An antibody Fv against a bacterial DUF1997 protein

The target is a bacterial protein containing a DUF1997 domain. Its sequence, which may cover just one domain of the protein, is: MPPTESVEFEMDKVDWKKDLASHFENVRVIELCQAETVAQFDQFCEFIAEPAFEALTDELGQYRIRSEHVKHKGRSIRFSVCFPGLKDEQFHYRISLPKNAVELRLKLQIKARRTPKAEYQTTDEDFMPGLFPFKVLRMDKDEVVADVVRHFTTYCYAALTTPD

The site combines helix and loop, and the binder that approaches it is an antibody Fv. The starting design is: VH: EVKLEESGGGLVQPGGSMKLSCATSGFDFDSVFMDWVRQSPEKGLEWVAEILSKRKAQATYYAESVKGRFTISRDDSKRRVYLQMNTLRAEDTGIYYCTGSTTKTNGFDYWGQGTLVTVSA VL: DVVMTQTPLSLPVSLGNQASISCRSSQSLLTPRGQISLHWYLQKPGQSPKLLIYKVSNRASGVPDRFSGSGSGTDFTLKISRVEAEDLGVYFCSQDSQNGYTFGSGTKLEIK

The two are predicted to dock like this:
Amino acid sequence: MPPTESVEFEMDKVDWKKDLASHFENVRVIELCQAETVAQFDQFCEFIAEPAFEALTDELGQYRIRSEHVKHKGRSIRFSVCFPGLKDEQFHYRISLPKNAVELRLKLQIKARRTPKAEYQTTDEDFMPGLFPFKVLRMDKDEVVADVVRHFTTYCYAALTTPD
Amino acid sequence: EVKLEESGGGLVQPGGSMKLSCATSGFDFDSVFMDWVRQSPEKGLEWVAEILSKRKAQATYYAESVKGRFTISRDDSKRRVYLQMNTLRAEDTGIYYCTGSTTKTNGFDYWGQGTLVTVSA
Amino acid sequence: DVVMTQTPLSLPVSLGNQASISCRSSQSLLTPRGQISLHWYLQKPGQSPKLLIYKVSNRASGVPDRFSGSGSGTDFTLKISRVEAEDLGVYFCSQDSQNGYTFGSGTKLEIK
């Protein structure tokens, strides 16, 4: 039996077993990263986003504008604004963790409408474009406050100035 | 006086495990992010892992080369940091420094003297 | 990953002369938050590294004013206006503007 053929068959046999073992090790590491990412999103909500939304609620209350936030553990947190004289919220700012995420690359959905009968205008974008996952938990709550205010005021200006 | 003192290094075979410890004093441990940084002739300085302060829920981060194998932890009551290293490889050989960073600088403000880890058959 | 390239790798200098060390990143270190997290460390013989300059140009506590840092984008420079014997060692740049931390390969400052 030629030594070259024997070596090639044996290396091919060993290589596929090593490839399979490497695959399952990679899956284990991915699942650990996913679990850590979910925990980190909950930490982001508790230590950064919730304090930001609470500060906004206090400040908006001075202008007789009601707001609240709703958290879905491990998935999303939404800040919602309801203007005086209207019973429904007209502006929603939702931060979410993509399904199966292995790092904190968060998504932002803005939903807004001028009246309770109007259709929502919805935009989907990255939360804090250019912010690397490593830096998300390092954020100051005021950075979230500033981003909400930017989106809110941009919407309000557009709503006031857009012709029918 | 700021002090960071690493211990637990030594010789270990590939595939083995080792736990490093870092005793700290002389700074506000509760507000500082703690890291492990290693140094080798082949790769120079290489960040390994970070654990954030209690206010940041002690979130952990790892270099890609050590994910799933290393675990950083801290005991704020004892002002200590740990690095559990499993499934060690030859490329993990180096001097391991315990470091701390403040939000003022975002760099590594505090460094220990290092502990040598040698992974050799 | 961001790669940090230092030049020169070795810098012989006479005491009292100026020294200049370059650090280049493979990607811009400017973040949306407007800060550049580029730092310099000095490792003296037999010692661990110590923070020298943080956020491009800020001297760490106790660092003499003969040390200055500058740069932007991808190109950064550390200058020592009058080299003293205590300045000898290896200088490292580092960044943490993106995911994790990466270090330059080091520049050894030594006496001619």
């Amino acid at each position: 039996m030629p030594p070259t053929e024997s070596v090639e068959f044996e290396m091919d046999k060993v290589d596929w077993k090593k490839d399979l073992a490497s695959h399952f090790e990679n899956v284990r590491v991915i699942e650990l990263c996913q679990a850590e990412t979910v925990a980190q999103f909950d930490q982001f909500c508790e230590f950064i986003a919730e304090p930001a939304f609470e500060a906004l609620t206090d400040e908006l209350g001075q202008y007789r504008i009601r707001s609240e936030h709703v958290k879905h553990k491990g998935r999303s947190i939404r800040f919602s604004v309801c203007f005086p004289g209207l019973k429904d919220e007209q502006f929603h700012y939702r931060i979410s963790l993509p399904k199966n995420a292995v790092e904190l690359r968060l998504k932002l959905q803005i939903k807004a409408r001028r009246t309770p009968k109007a259709e929502y205008q919805t935009t989907d974008e990255d939360f804090m474009p250019g912010l690397f996952p490593f830096k998300v938990l390092r954020m100051d709550k005021d950075e979230v406050v500033a981003d909400v205010v930017r989106h809110f005021t941009t919407y309000c200006y557009a709503a006031l100035t857009t012709p029918d | 006086e700021v002090k960071l003192e690493e211990s637990g290094g030594g010789l270990v075979q590939p595939g083995g495990s080792m736990k490093l410890s870092c005793a700290t004093s002389g700074f506000d441990f509760d507000s500082v992010f703690m890291d492990w940084v290693r140094q080798s002739p082949e790769k120079g300085l290489e960040w390994v892992a970070e654990i954030l302060s209690k206010r940041k829920a002690q979130a952990t981060y790892y270099a890609e080369s050590v994910k799933g194998r290393f675990t950083i932890s801290r005991d704020d009551s004892k002002r200590r940091v740990y690095l559990q290293m499993n499934t060690l490889r030859a490329e993990d050989t180096g001097i391991y420094y315990c470091t701390g960073s403040t939000t003022k600088t975002n760099g590594f403000d505090y460094w220990g003297q290092g502990t040598l880890v040698t992974v050799s058959a | 990953d961001v790669v940090m390239t230092q030049t020169p790798l070795s810098l012989p200098v006479s005491l009292g002369n100026q020294a200049s060390i370059s650090c280049r990143s493979s990607q811009s270190l400017l973040t949306p938050r407007g800060q550049i997290s580029l730092h310099w460390y000095l490792q003296k013989p037999g010692q661990s590294p110590k923070l020298l300059i943080y956020k491009v140009s800020n001297r760490a506590s106790g660092v003499p004013d003969r040390f200055s840092g500058s740069g932007s984008g991808t190109d950064f420079t550390l200058k020592i206006s009058r080299v003293e014997a205590e300045d000898l060692g290896v200088y490292f740049c580092s960044q943490d503007s993106q995911n994790g931390y990466t270090f330059g390969s080091g520049t050894k400052l030594e006496i001619k």

Numbering runs sequentially along each chain and follows no antibody scheme. Every structure and every effect on binding described here is predicted by computer, not measured.

Most of the site lies between target M128 and E143, where the exposed rings of F132 and F134 sit near the charges of K135, R138 and E143. A helical patch around Q40, Q43 and F47 adds to it. Each candidate is built from, and compared with, the best design so far, which we call the reference.

We begin in light-chain CDR3 with S to A at position 97. The candidate ranks far lower. The serine only grazes target F132 and K135, and with alanine there is no reliable model of the complex. Such slight contacts do not explain the size of the drop, and we keep the starting design.

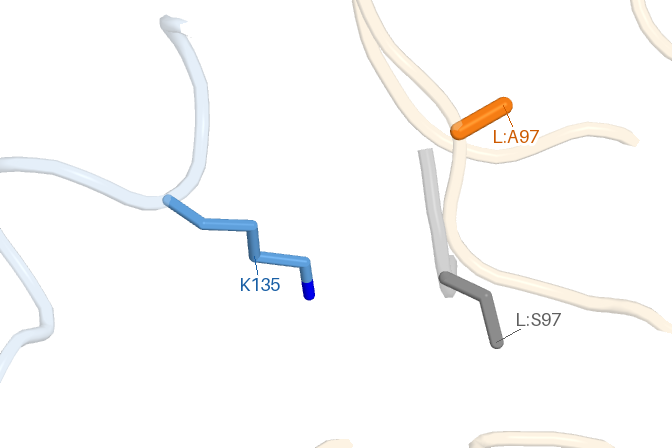
Light-chain S to A at position 97, overlaid on the earlier pose near target K135, with the old side chain gray, the new one orange and target residues blue. Only one of the repeated predictions is pictured each time, with dashes for its possible hydrogen bonds; the discussion ignores those that don't recur across predictions.

Next door in the light chain, we take Q to F at position 98, and the modelled interface deteriorates sharply. The glutamine rests against target F132. Pairing one ring with another sounds reasonable, but the candidate finds no dependable pose. The rigid ring may fit less readily than the flexible glutamine.

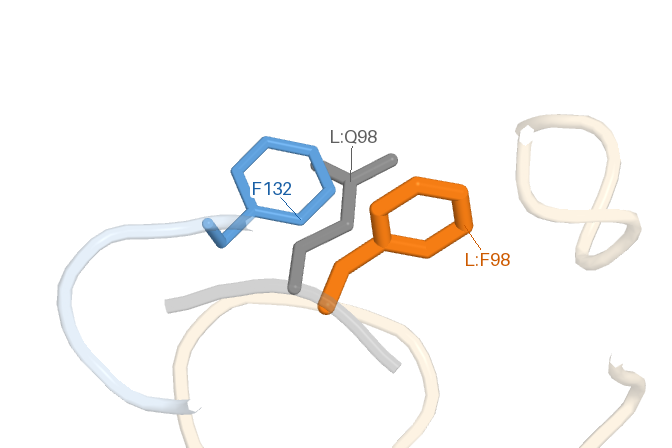
Light-chain Q to F at position 98, with target F132.

Light-chain D to E at position 96 also ranks much lower. The aspartate holds target K135 through a salt bridge and a backbone hydrogen bond. Glutamate keeps the charge and adds just one methylene group, yet its placement on the target is uncertain. That suggests reach matters here as well as charge.

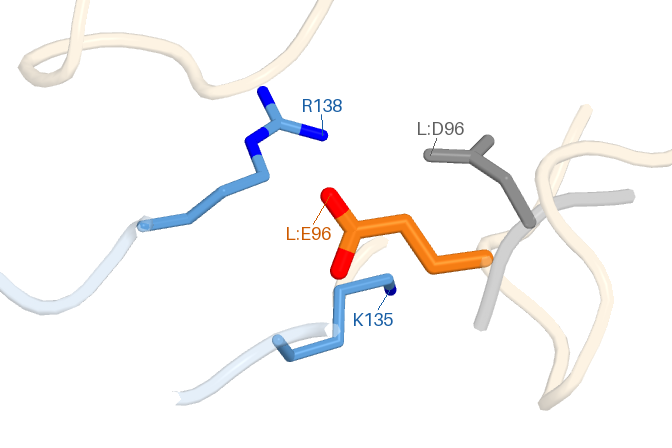
Light-chain D to E at position 96, with target K135 and R138.

Moving to heavy-chain CDR2, we try A to F at position 57. The modelled interface deteriorates badly. Alanine sits against target Q43 and F47, close enough for its backbone to hydrogen-bond to Q43. With phenylalanine no convincing complex forms, plausibly because so close an approach leaves no room for a ring.

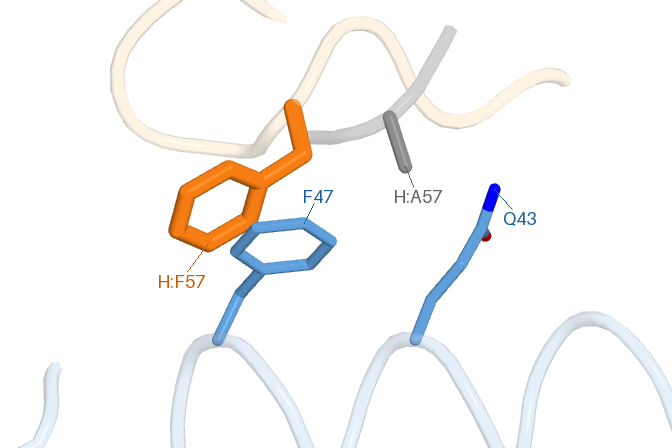
Heavy-chain A to F at position 57, with target Q43 and F47.

In the same loop, heavy-chain K to S at position 56 ranks far below the reference. The lysine reaches out to hydrogen-bond with the backbone of target M139. The serine candidate cannot be placed with confidence. Serine is a hydrogen-bond donor too, but is probably too short to span that distance.

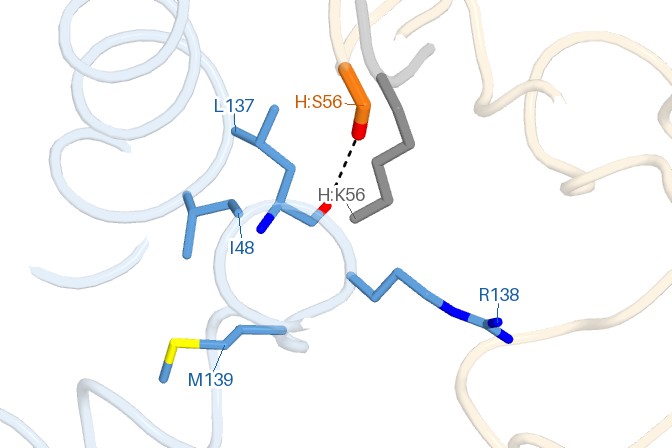
Heavy-chain K to S at position 56, with target I48, L137, R138 and M139.

Back in the light chain, N to R at position 99 brings a steep fall in rank. This asparagine nestles against target F132 and F134 and forms a hydrogen bond to the F134 backbone. Arginine leaves the pose unresolved. A compact, neutral amide likely suits this aromatic corner better than a long, charged side chain.

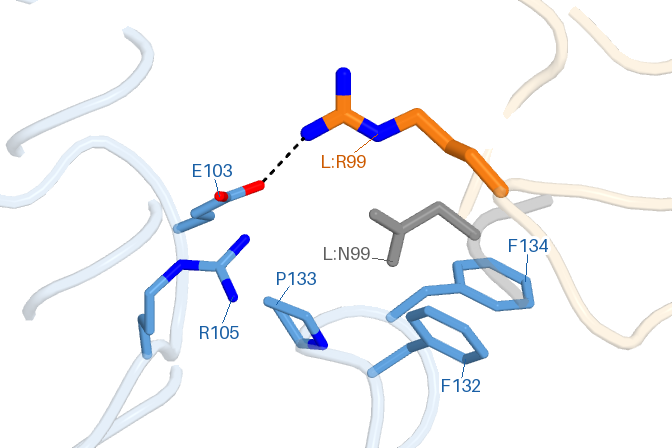
Light-chain N to R at position 99, with target F132, P133, F134, E103 and R105.

With light-chain Y to F at position 101, the modelled interface deteriorates severely. The tyrosine lies against target F134 and hydrogen-bonds to R138, linking a hydrophobic feature of the site to a charged one. Phenylalanine lacks only the hydroxyl, yet gives no trustworthy pose. We can infer that the polar tip matters alongside the ring.

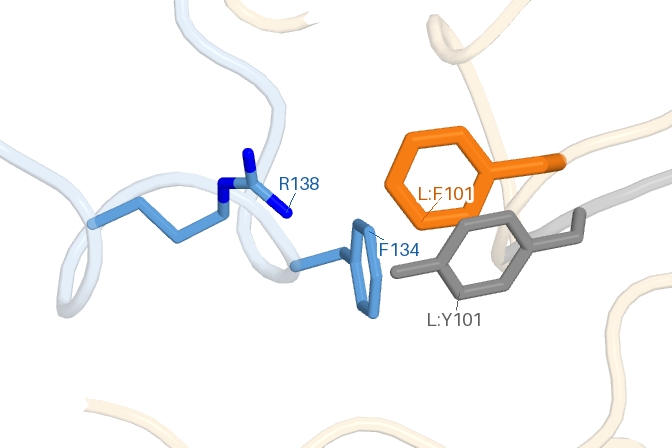
Light-chain Y to F at position 101, with target F134 and R138.

Now take heavy-chain R to S at position 55, in CDR2. The candidate ranks higher. Arginine merely brushes target F47, and serine does the same, so the contacts do not account for the gain. Perhaps it helps to shed a long, charged side chain that has no partner on the target. The serine stays, and this candidate becomes the reference.

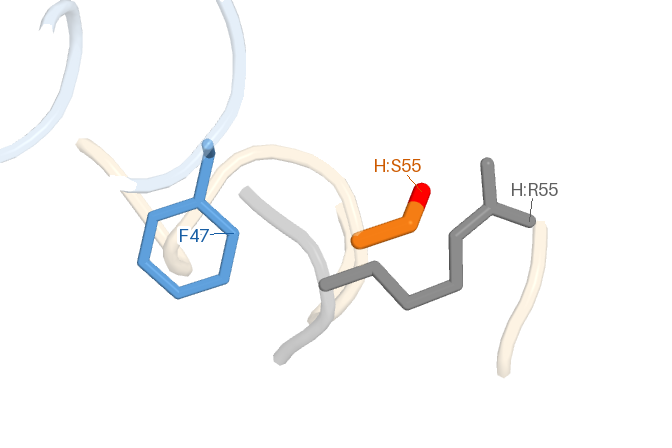
Heavy-chain R to S at position 55, with target F47.

From there, heavy-chain L to I at position 52 ranks far lower. In the reference, this CDR2 leucine leans on target R138, and its isomer yields no credible pose. Isoleucine is similarly hydrophobic but branches nearer the backbone, so shape is the likely difficulty, either against the target or within the loop.

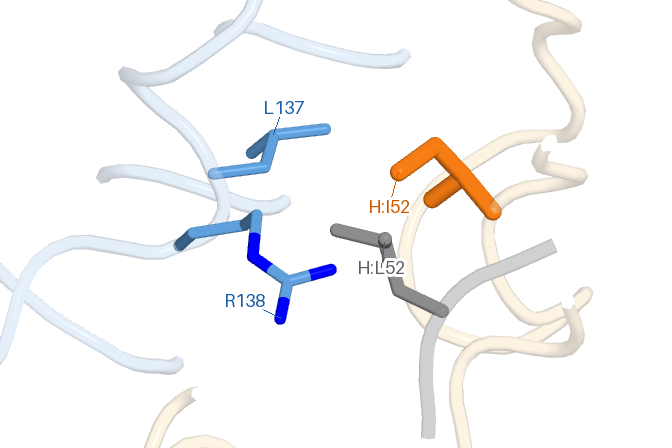
Heavy-chain L to I at position 52, with target L137 and R138.

We turn to light-chain CDR1 and P to Y at position 32. The modelled interface improves. Proline touches only target G130. Tyrosine keeps that contact, extends over M128, L131 and E143, and makes a hydrogen bond to E143. This edge of the site seems to have room for a ring that covers nonpolar surface while offering a hydroxyl to the acid. The new reference carries light-chain Y32 along with heavy-chain S55.

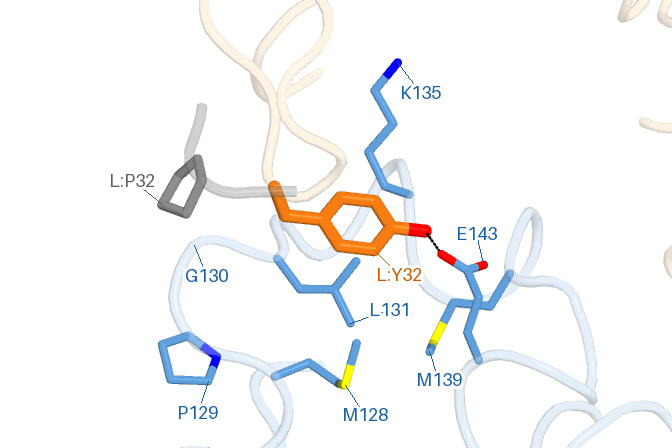
Light-chain P to Y at position 32, with the old binder overlaid on the new pose and target residues including M128, G130, L131 and E143.

One step along the light chain, R to P at position 33 drops the candidate a long way in rank. In the reference, arginine forms a salt bridge with target E143 and a hydrogen bond to the backbone of R138. Proline can supply neither, and the complex has no well-defined pose. The lost charge is one possible cause, and a stiffer backbone is another.

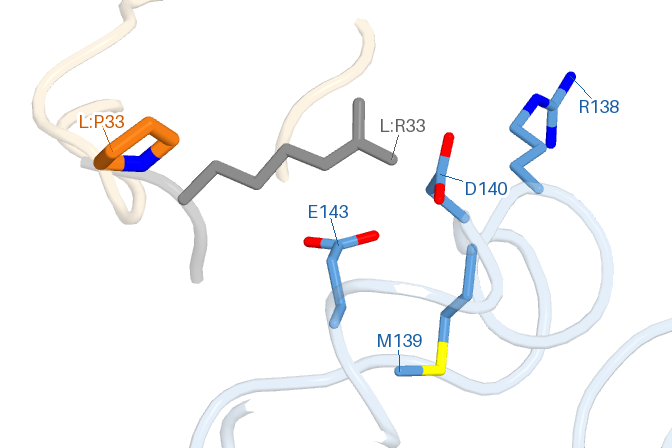
Light-chain R to P at position 33, overlaid on the earlier pose with target R138, M139, D140 and E143.

Light-chain R to S at position 33 likewise makes the modelled interface deteriorate greatly. Serine imposes none of proline's constraint, yet again no reliable pose emerges. What the two replacements share is the loss of a long, positive side chain, which points to the arginine's reach toward target E143 and the R138 backbone.

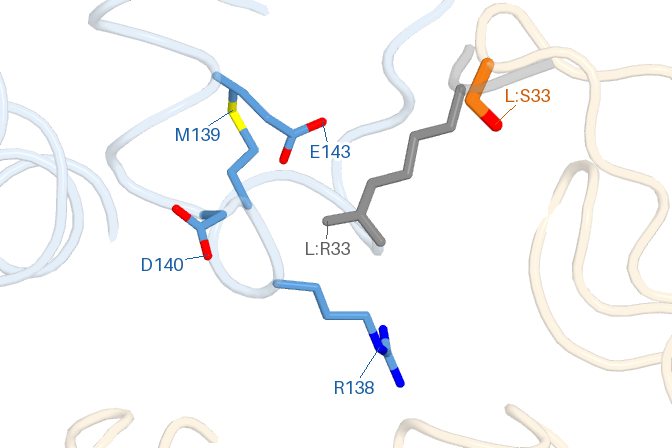
Light-chain R to S at position 33, overlaid on the earlier pose with target R138, M139, D140 and E143.

Returning to light-chain position 96, we try D to W, which ranks far lower. A bulky, neutral indole cannot reproduce the aspartate's salt bridge to target K135, and the model settles on no firm arrangement. Taken with the glutamate result, this suggests that the position needs a side chain both short and acidic.

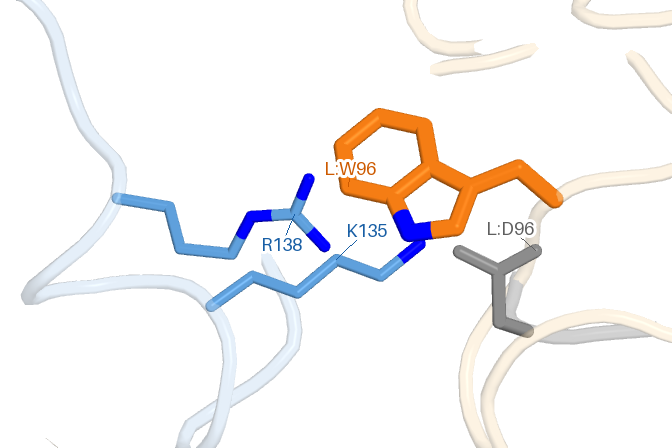
Light-chain D to W at position 96, with target K135 and R138.

Light-chain S to A at position 97 now comes up again, on a reference containing heavy-chain S55 and light-chain Y32. This time the modelled interface improves. Alanine, like serine, only skims target F132 and K135, so the contacts offer no explanation. The same replacement ranks far lower on the starting design, which tells us that its predicted effect depends on the rest of the binder. Alanine joins the reference.

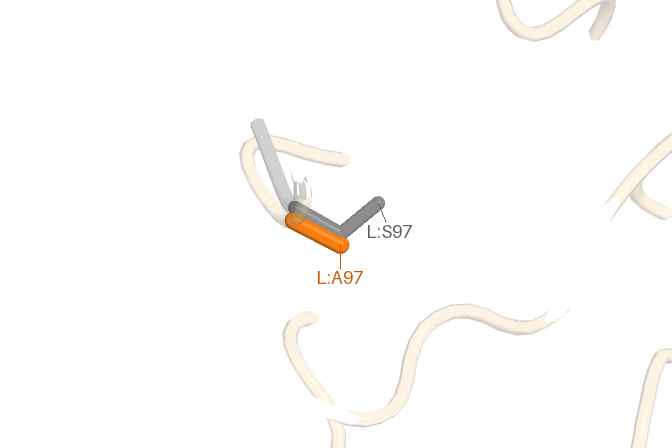
Light-chain S to A at position 97, with no target residue near enough to be drawn.

We also revisit light-chain Q to F at position 98, and it ranks lower. Here there is a pose to inspect, in which phenylalanine lies against target F132 just as glutamine does. Heavy-chain K56 gains contact with target R138, and the heavy-chain T60 backbone gains a hydrogen bond to Q40, but light-chain N99 loses its contact with F132. The ring may be taking that surface at its neighbor's expense. Glutamine, favored in both backgrounds, stays.

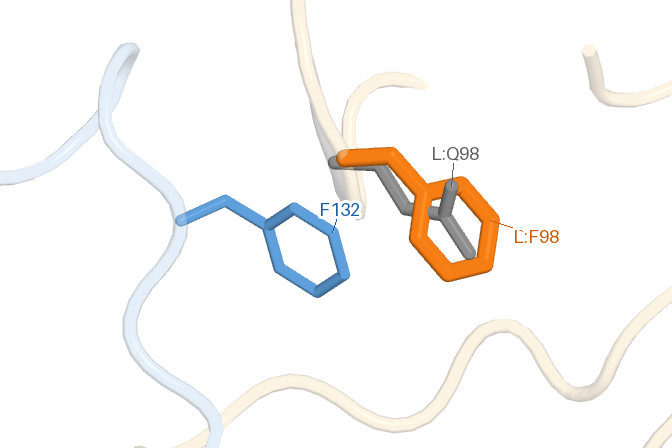
Light-chain Q to F at position 98, beside target F132.

Nearby, with light-chain G to W at position 100, the modelled interface deteriorates markedly. Glycine hardly reaches target F134, whereas tryptophan presses against it. However, light-chain N99 loses both its packing against F134 and its hydrogen bond to that residue's backbone. The added bulk appears to displace a more valuable interaction, though the loop may also depend on glycine's flexibility.

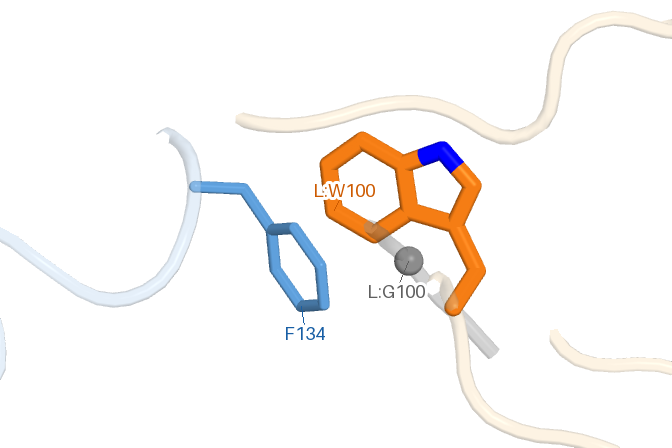
Light-chain G to W at position 100, with target F134.

Light-chain R to F at position 33 ranks far lower. The ring contacts target L131, M139 and E143, but the salt bridge to E143 is gone. Elsewhere, light-chain Y32 picks up target P129, and the backbones of heavy-chain T60 and G68 hydrogen-bond to target Q40 and R28, respectively. Meanwhile heavy-chain L52 comes away from target L137 and R138, and heavy-chain A59 from L137. Proline, serine and phenylalanine all remove the positive charge, so that pairing with E143 is the likeliest common thread.

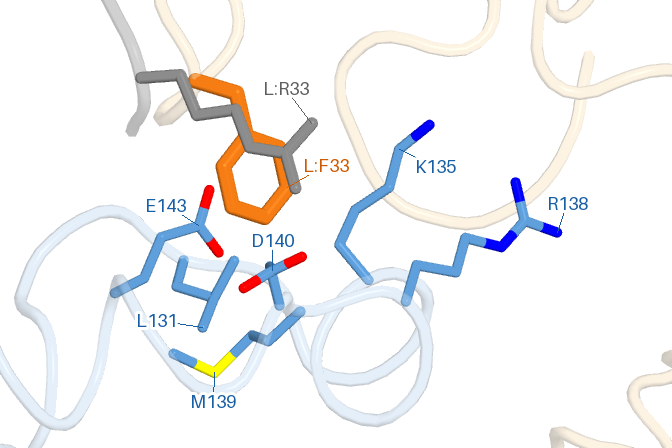
Light-chain R to F at position 33, with target L131, K135, R138, M139, D140 and E143.

The best design overall carries heavy-chain R to S at position 55, light-chain P to Y at position 32 and light-chain S to A at position 97. It ranks far higher than the start, and its interface is predicted with confidence. Its sequence is: VH: EVKLEESGGGLVQPGGSMKLSCATSGFDFDSVFMDWVRQSPEKGLEWVAEILSKSKAQATYYAESVKGRFTISRDDSKRRVYLQMNTLRAEDTGIYYCTGSTTKTNGFDYWGQGTLVTVSA VL: DVVMTQTPLSLPVSLGNQASISCRSSQSLLTYRGQISLHWYLQKPGQSPKLLIYKVSNRASGVPDRFSGSGSGTDFTLKISRVEAEDLGVYFCSQDAQNGYTFGSGTKLEIK

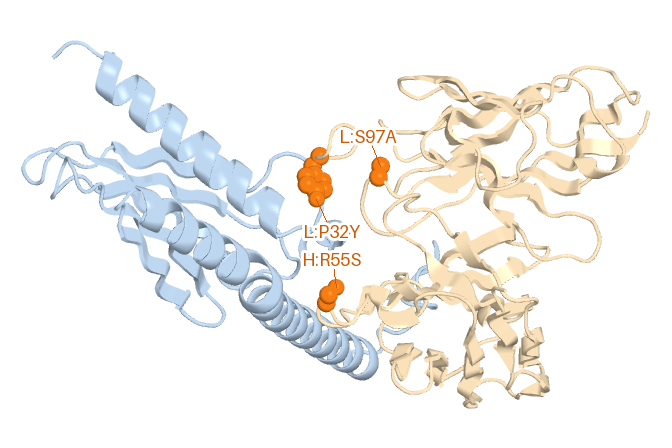
The whole final complex, with the target pale blue, the binder pale orange and the side chains that differ from the start as orange spheres.

So what does this target want? Around its F132 and F134, the predictions favor light-chain Q98, a compact amide at N99, an unobtrusive G100 and a hydroxyl-bearing ring at Y101. For its charges, they favor a short acid at light-chain D96 facing K135 and a long base at light-chain R33 facing E143, with light-chain Y32 covering the adjoining loop. In the heavy chain, they favor the shape of leucine at 52 against target L137 and R138, the reach of lysine at 56 toward the M139 backbone, and a small alanine at 57 against Q43 and F47.

The final model also places heavy-chain W47 and Y61 on target F134, F33 and E50 on R138, A59 on L137, and K67 in a salt bridge with E36, though no candidate tests these positions.

At the lightly touching positions, the predictions favor heavy-chain S55 and, in the improved background only, light-chain A97. They weigh against removing an existing salt bridge or side-chain hydrogen bond, against adding rings to light-chain CDR3 or at heavy-chain position 57, and against assuming that a chemically similar residue will fit in the same place.